# Fitting a minibinder to a charged, loop-rich site

How does a small helical protein grip a surface made mostly of loops, where arginines and lysines mingle with acidic side chains? Burying such groups costs them their water, so a binder must offer suitable partners in return. This site belongs to a probable molybdenum cofactor guanylyltransferase from Gracilibacillus.

Target sequence: MDITGLIIAGGESSRFHEPKAFAKYKNKDFYLHSVEALNSVTDNIIIVTKEEYIERFDHQLTVIVDDDSFRGMGPLAGLYSGMKQVESEWYTVLPVDTPCMTGEILKKLLPSPDSGIQAYIPVVKDRKQPMIASYHNSVKQTIYDLLSKDKRSMHGFLEQIHAKYVPFGDHYVKCFSNINTKEEFSKINLE

Starting binder, 92 residues: NDEGLTPDEKERRRHAIAEGFIAQLKAIFDEYVAQVSDPAKRQKMKDRYNKYLNDINELADRLEEEYSDAELEAEGQRLLAEFRAYVEKVAQ

Backbone model:
Amino acid sequence: MDITGLIIAGGESSRFHEPKAFAKYKNKDFYLHSVEALNSVTDNIIIVTKEEYIERFDHQLTVIVDDDSFRGMGPLAGLYSGMKQVESEWYTVLPVDTPCMTGEILKKLLPSPDSGIQAYIPVVKDRKQPMIASYHNSVKQTIYDLLSKDKRSMHGFLEQIHAKYVPFGDHYVKCFSNINTKEEFSKINLE
Amino acid sequence: NDEGLTPDEKERRRHAIAEGFIAQLKAIFDEYVAQVSDPAKRQKMKDRYNKYLNDINELADRLEEEYSDAELEAEGQRLLAEFRAYVEKVAQ
């Protein structure tokens, strides 16, 4: 199966005033936790970030910025840019702010031989997790069309594709936890 | 209130609120960028517009329990006020 891993690392958080990619969990940068998890499903990983952060990532990793056409247009721009950089049949996507995510969960999001399915998206406590998901390369055109119309929401994107939602029980909640505040960051490091 | 709504209905309501703020953000941007011919000033307005558009979409797309609809409304109004102040200053 042809899979490329995409790490979307270009977002800013007004409540977490430093780039989350370089915050530490268990003495390792958040983005390296994302790399470790993705390495369970692929050797081909691309990090999509901002120009100013490129030199801070491990120099052995492939690090890019948003395509010029959609620079700064949010997470869909990051997805599009990674898909444009390397052609693959499937892309498994992970943000940097879920440092507790595991390869075991990502393996459960890998495609099965289902006709017409364009995405495998986890659902945890009735919440869709579209930034921790596998996407078929056919969504690249859908993303392009949406961004060309200045439509940037993940919700709007999900309405335009044929997704299979993969339910996860409550004991997986920590694995999907986004770390967005200093209080949440402190809490996970005490564990 | 939220008690009679499914998770999908709650998600749609958040995005409808966000769409209202996005429309207002665009109206402010269009109003002020039309007053300015200097490419550098237009680019500053566009960069800030893009940032706040992303912020509004991020708030609506977040799958966290820390934001109520009232908090989304309040944050959206704050972003609109900040954006209007910014583009007004740049237009001067």

Every structure and binding outcome here comes from a model's prediction, with no laboratory measurement behind it. Each variant makes substitutions in the template, the best binder so far, and replaces it only by outscoring it.

## 1. Y67W

The binder's loop residue Tyr67 grazes target Arg15. What does a larger ring do?

Result: Computed binding is essentially unchanged. Trp67 finds no lasting partner, suggesting that this position contributes little.

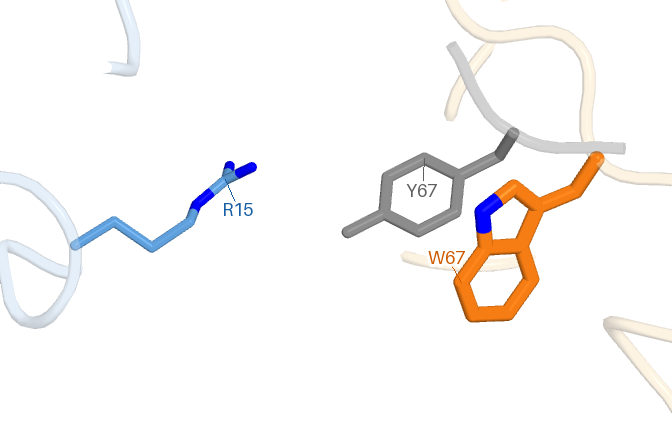
Y67W near target Arg15, with the old side chain gray, the new one orange and target residues blue. Here and below, any dashes link polar atoms that lie close in one sampled model; only those that persist from model to model count as bonds in the text.

## 2. N54L, N57D, Y67K

In binder helix 2, Asn54 hydrogen-bonds to the target's Gly72 backbone and Arg152 and touches Met73, while Asn57 rests against Arg152 and Ser153. Tyr67 skims target Arg15. How do leucine, aspartate and lysine fare?

Result: Computed binding drops steeply, and the model cannot place the binder reliably. Leucine cannot make Asn54's side-chain hydrogen bonds, a plausible cause, though three residues change together.

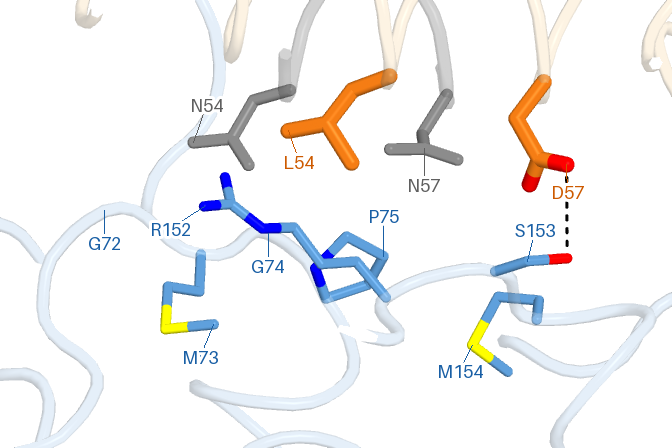
N54L and N57D near target Gly72, Met73, Arg152 and Ser153.

## 3. N54S, D61N

Binder Asn54 links target Gly72 and Arg152. Further along helix 2, Asp61 hydrogen-bonds to the backbone of target Met154 and His155. Can other polar residues stand in?

Result: The pair is predicted to impair binding severely, leaving no trustworthy pose. Serine may be too short, or asparagine may suit backbone NH groups less well than aspartate.

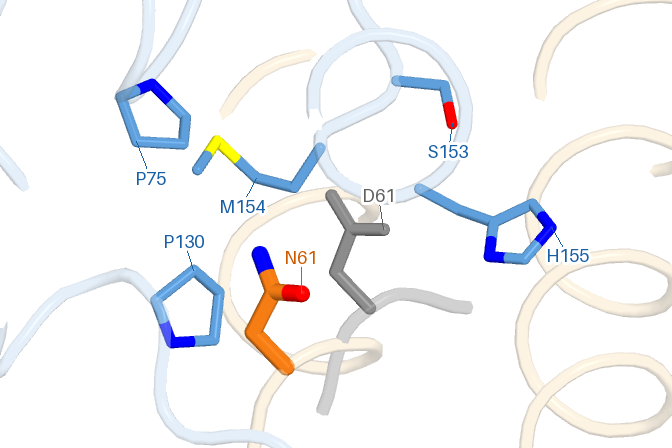
D61N beside target Ser153, Met154 and His155.

## 4. N57D

Binder Asn57 lies against target Arg152 and Ser153. What happens when it alone becomes acidic?

Result: Computed binding holds level. The binder shifts, and Asp57 touches Ser153 without pairing with Arg152. This substitution alone therefore seems insufficient to explain variant 2.

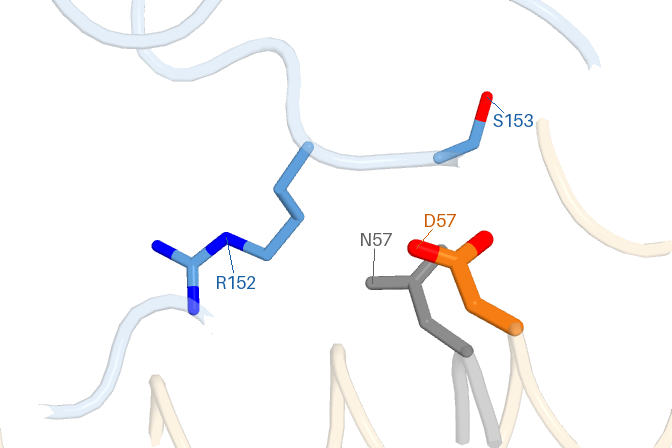
N57D beside target Arg152 and Ser153.

## 5. H15L, E66L

Binder His15, in helix 1, leans on target His155. Loop residue Glu66 forms a salt bridge with target Arg15 but sits near the like-charged Glu184. How do two leucines compare?

Result: This variant is inferior by the score. Leu15 still meets His155, whereas Leu66 has no stable contact, so the missing salt bridge is a likely contributor.

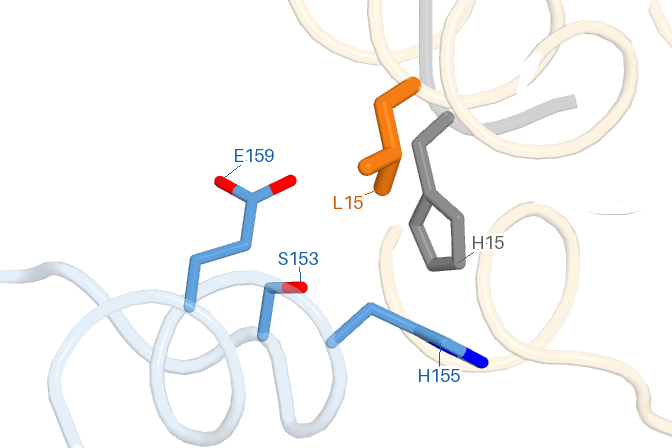
H15L near target Ser153, His155 and Glu159.

## 6. D8N, R62Q, E64I

Binder Asp8, in helix 1, pairs with target Lys128. In the binder's loop, Arg62 and Glu64 sit near like charges, target Arg15 and Glu184 respectively. What follows from removing all three charges?

Result: Computed binding goes up, and this variant becomes the template. Asn8 hydrogen-bonds to Lys128, while Gln62 and Ile64 make backbone hydrogen bonds to target Arg127 and Asn180 respectively. Reduced repulsion might help, but no substitution can be credited individually.

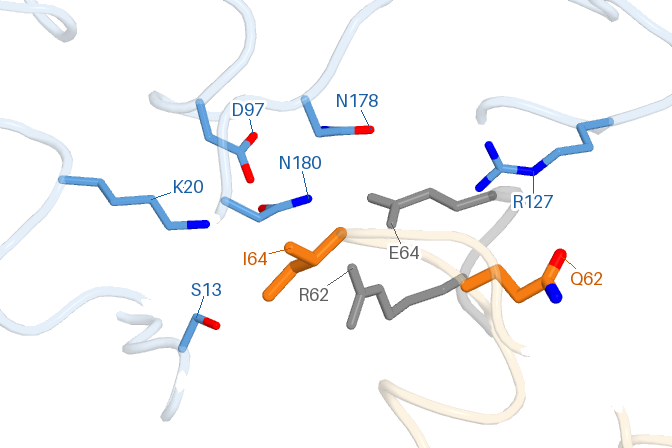
E64I and R62Q near target Arg127 and Asn180, with the old binder laid onto the new pose.

## 7. L53H, I64E

Binder Leu53, in helix 2, nestles against target Arg152, and Ile64 contacts target Asn180. How do histidine and a restored glutamate perform?

Result: Together they are predicted to improve binding, and both enter the template. In a shifted pose, His53 touches target Asp150 and Arg152 and hydrogen-bonds to the latter, while Glu64 has no regular partner. Histidine's combination of a flat ring and polar nitrogens may suit arginine, though its effect is not isolated.

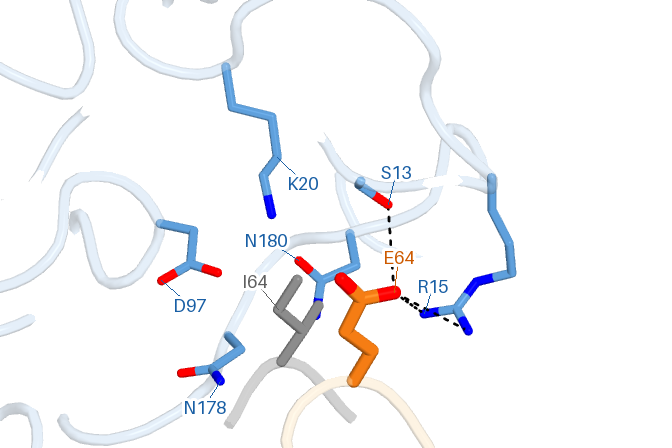
I64E near target Ser13, Arg15 and Asn180.

## 8. Y49E, E64D

Binder Tyr49, in helix 2, hydrogen-bonds to target Asp150, while Glu64 is unpaired. What do glutamate and aspartate bring?

Result: Computed binding goes down. The binder moves, Glu49 makes no lasting contact, and Asp64 only brushes target Arg127. Replacing a hydrogen-bond donor with an acid near Asp150 probably hurts, even though binder Lys26 now pairs with that aspartate.

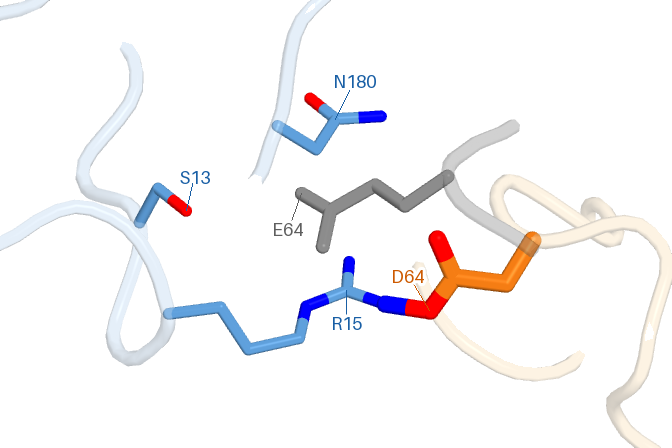
E64D near target Ser13, Arg15 and Asn180.

## 9. Q62R

Binder Gln62 now only grazes target Arg127. What if the original arginine returns?

Result: The variant is superior by the score and becomes the template. The pose shifts, but Arg62 holds no steady partner, so its contacts do not explain the gain.

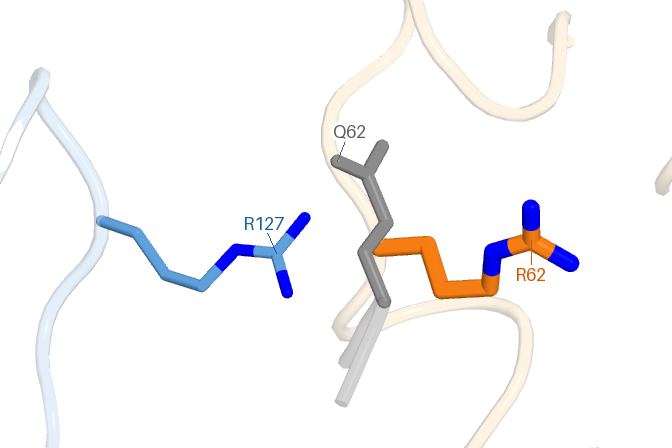
Q62R near target Arg127.

## 10. L63F, E66L

In the binder's loop, Leu63 lightly touches target Lys125, Asp126 and Arg127, and Glu66 now forms a salt bridge with Arg127. How does a more hydrophobic loop fare?

Result: Computed binding falls. Phe63 just reaches target Arg15 and Asn180, Leu66 is unengaged, and binder Arg12 loses its salt bridge to target Glu159. The added bulk apparently cannot replace these charge pairs.

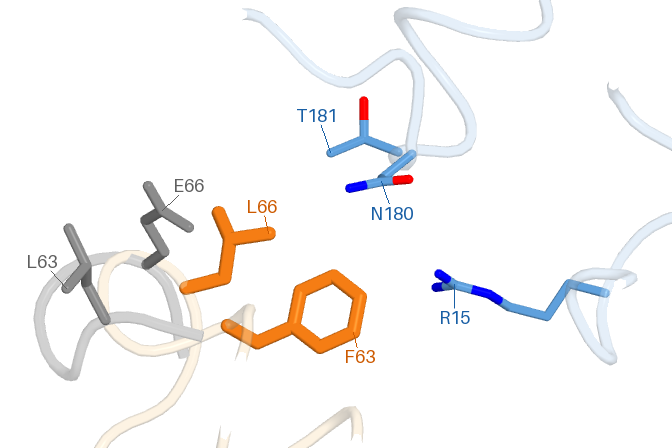
L63F and E66L near target Arg15, Asn180 and Thr181, with the old binder laid onto the new pose.

## 11. R12P

Binder Arg12 reaches from helix 1 to pair with target Glu159. What does proline do here?

Result: It is predicted to impair binding sharply. Pro12 makes no stable contact, the pose shifts, and binder Glu66 parts from target Arg127. Proline removes the charge and lacks the backbone NH that a helix uses, so both effects may contribute.

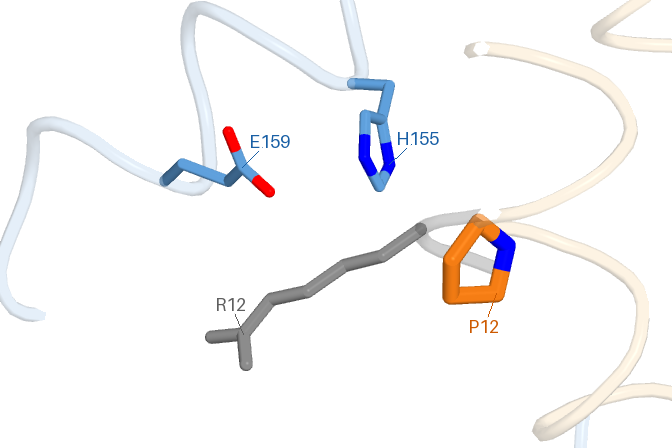
R12P near target His155 and Glu159.

## 12. E66K

Binder Glu66 pairs with target Arg127. What comes of reversing its charge?

Result: Computed binding goes down. Lys66 finds no partner, and binder Arg12 again separates from target Glu159. This single substitution supports a preference for an acid at position 66, consistent with both Leu66 variants.

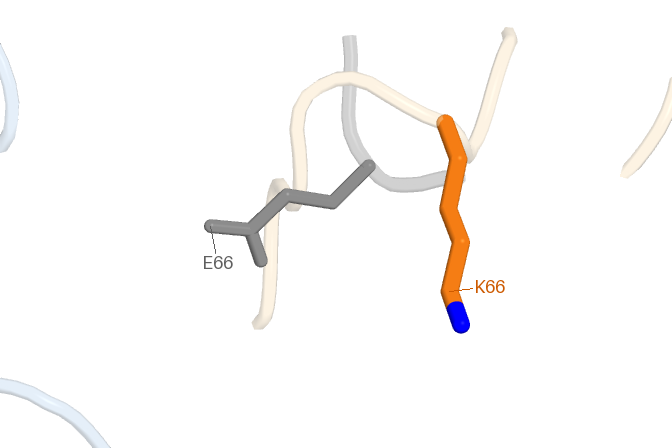
E66K, with the old binder laid onto the new pose and no target residue close enough to draw.

## 13. Y49L, E66M

Binder Tyr49 hydrogen-bonds to target Asp150, and Glu66 pairs with target Arg127. How do two nonpolar side chains compare?

Result: The variant is far inferior by the score. Neither new residue keeps a target contact, and the binder shifts. Losing two polar anchors together probably explains the size of the drop.

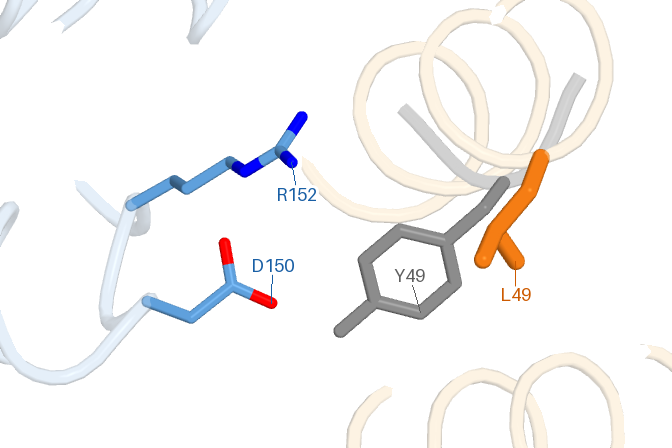
Y49L near target Asp150 and Arg152.

## 14. K26L, H53L

Binder Lys26, in helix 1, skims target Asp150, while His53 lies against target Arg152 and hydrogen-bonds to it. What does leucine do at both positions?

Result: Computed binding falls a long way. The pose shifts, Leu26 makes no steady contact, and Leu53 touches Arg152 without the hydrogen bond. This agrees with variant 7 in favoring histidine, although losing lysine near Asp150 may also matter.

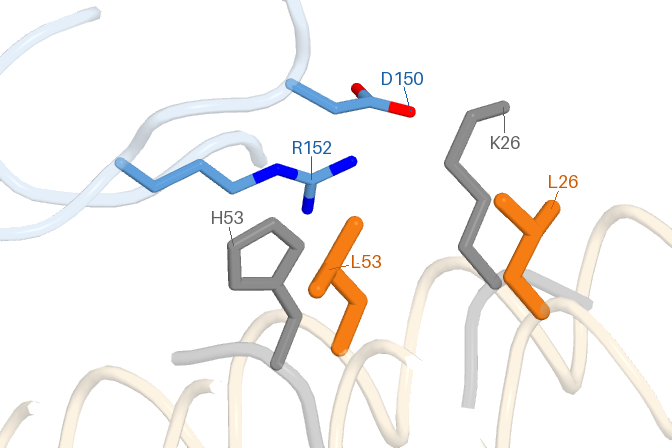
H53L and K26L near target Asp150 and Arg152.

## 15. K51A, N57D

In binder helix 2, Lys51 has no regular target partner, and Asn57 touches target Ser153. What is the effect of alanine and aspartate?

Result: The pair is predicted to impair binding. Ala51 grazes target Glu12 and Asp57 stays on Ser153, while binder Arg12 loses target Glu159. N57D was neutral in an earlier template, so K51A or the combination may be responsible; the local contacts do not say which.

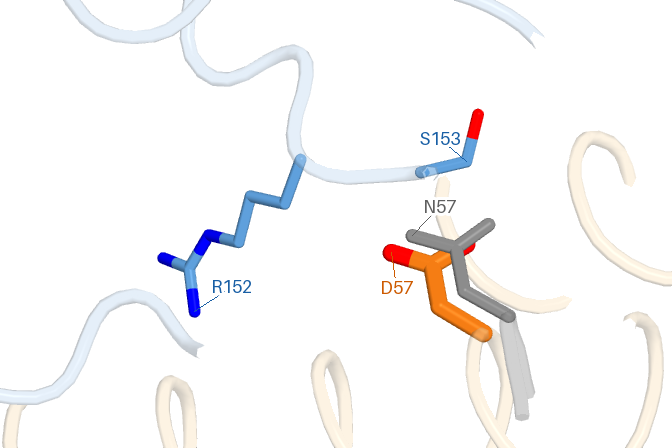
N57D near target Arg152 and Ser153.

## 16. N57L

Binder Asn57 sits against target Ser153. How does a nonpolar residue of similar size behave?

Result: Computed binding stays about the same, and the template stands. Leu57 touches both target Arg152 and Ser153, suggesting a position that tolerates varied chemistry.

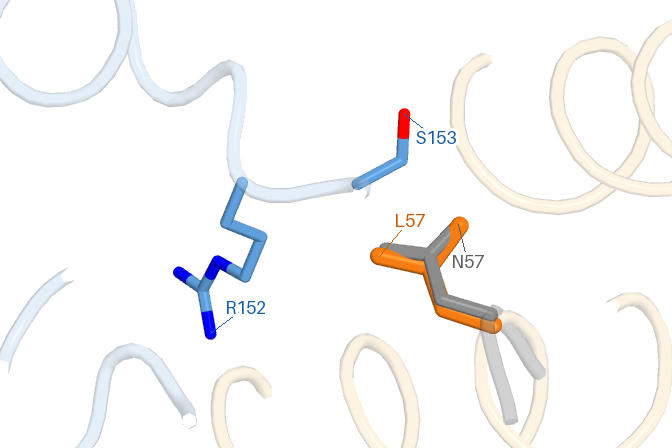
N57L beside target Arg152 and Ser153.

## The best design

Variant 9 is the best overall, with a confidently modelled interface and far better predicted binding than the start. Because positions 62 and 64 revert, it differs only by D8N and L53H.

Final binder: NDEGLTPNEKERRRHAIAEGFIAQLKAIFDEYVAQVSDPAKRQKMKDRYNKYHNDINELADRLEEEYSDAELEAEGQRLLAEFRAYVEKVAQ

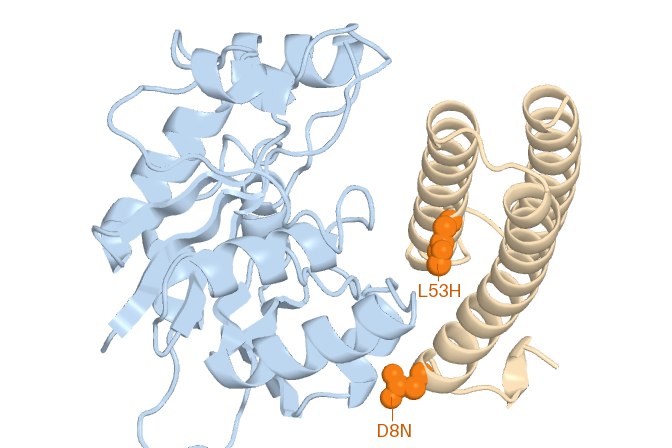
The final complex, with the target pale blue, the binder pale orange and side chains that differ from the start as orange spheres.

## What this target wants

The predictions favor polar partners along binder helix 2. Asn50, His53 and Asn54 all hydrogen-bond to target Arg152, Asn54 also engages the target's Gly72 backbone, and Tyr49 donates a hydrogen bond to target Asp150. The evidence for positions 49, 53 and 54 comes from combined substitutions, and Asn50 is never varied.

Complementary charges complete the modelled interface: binder Glu11 with target Lys128, binder Arg12 with target Glu159, and binder Glu66 with target Arg127. Binder His15 rests on target His155, and position 57 appears permissive.

The predictions argue against proline at binder position 12, a basic or nonpolar residue at 66, and replacements that give up the hydrogen bonds at 49, 53 and 54. At this site, they favor matched charges and well-placed hydrogen bonds over extra hydrophobic bulk.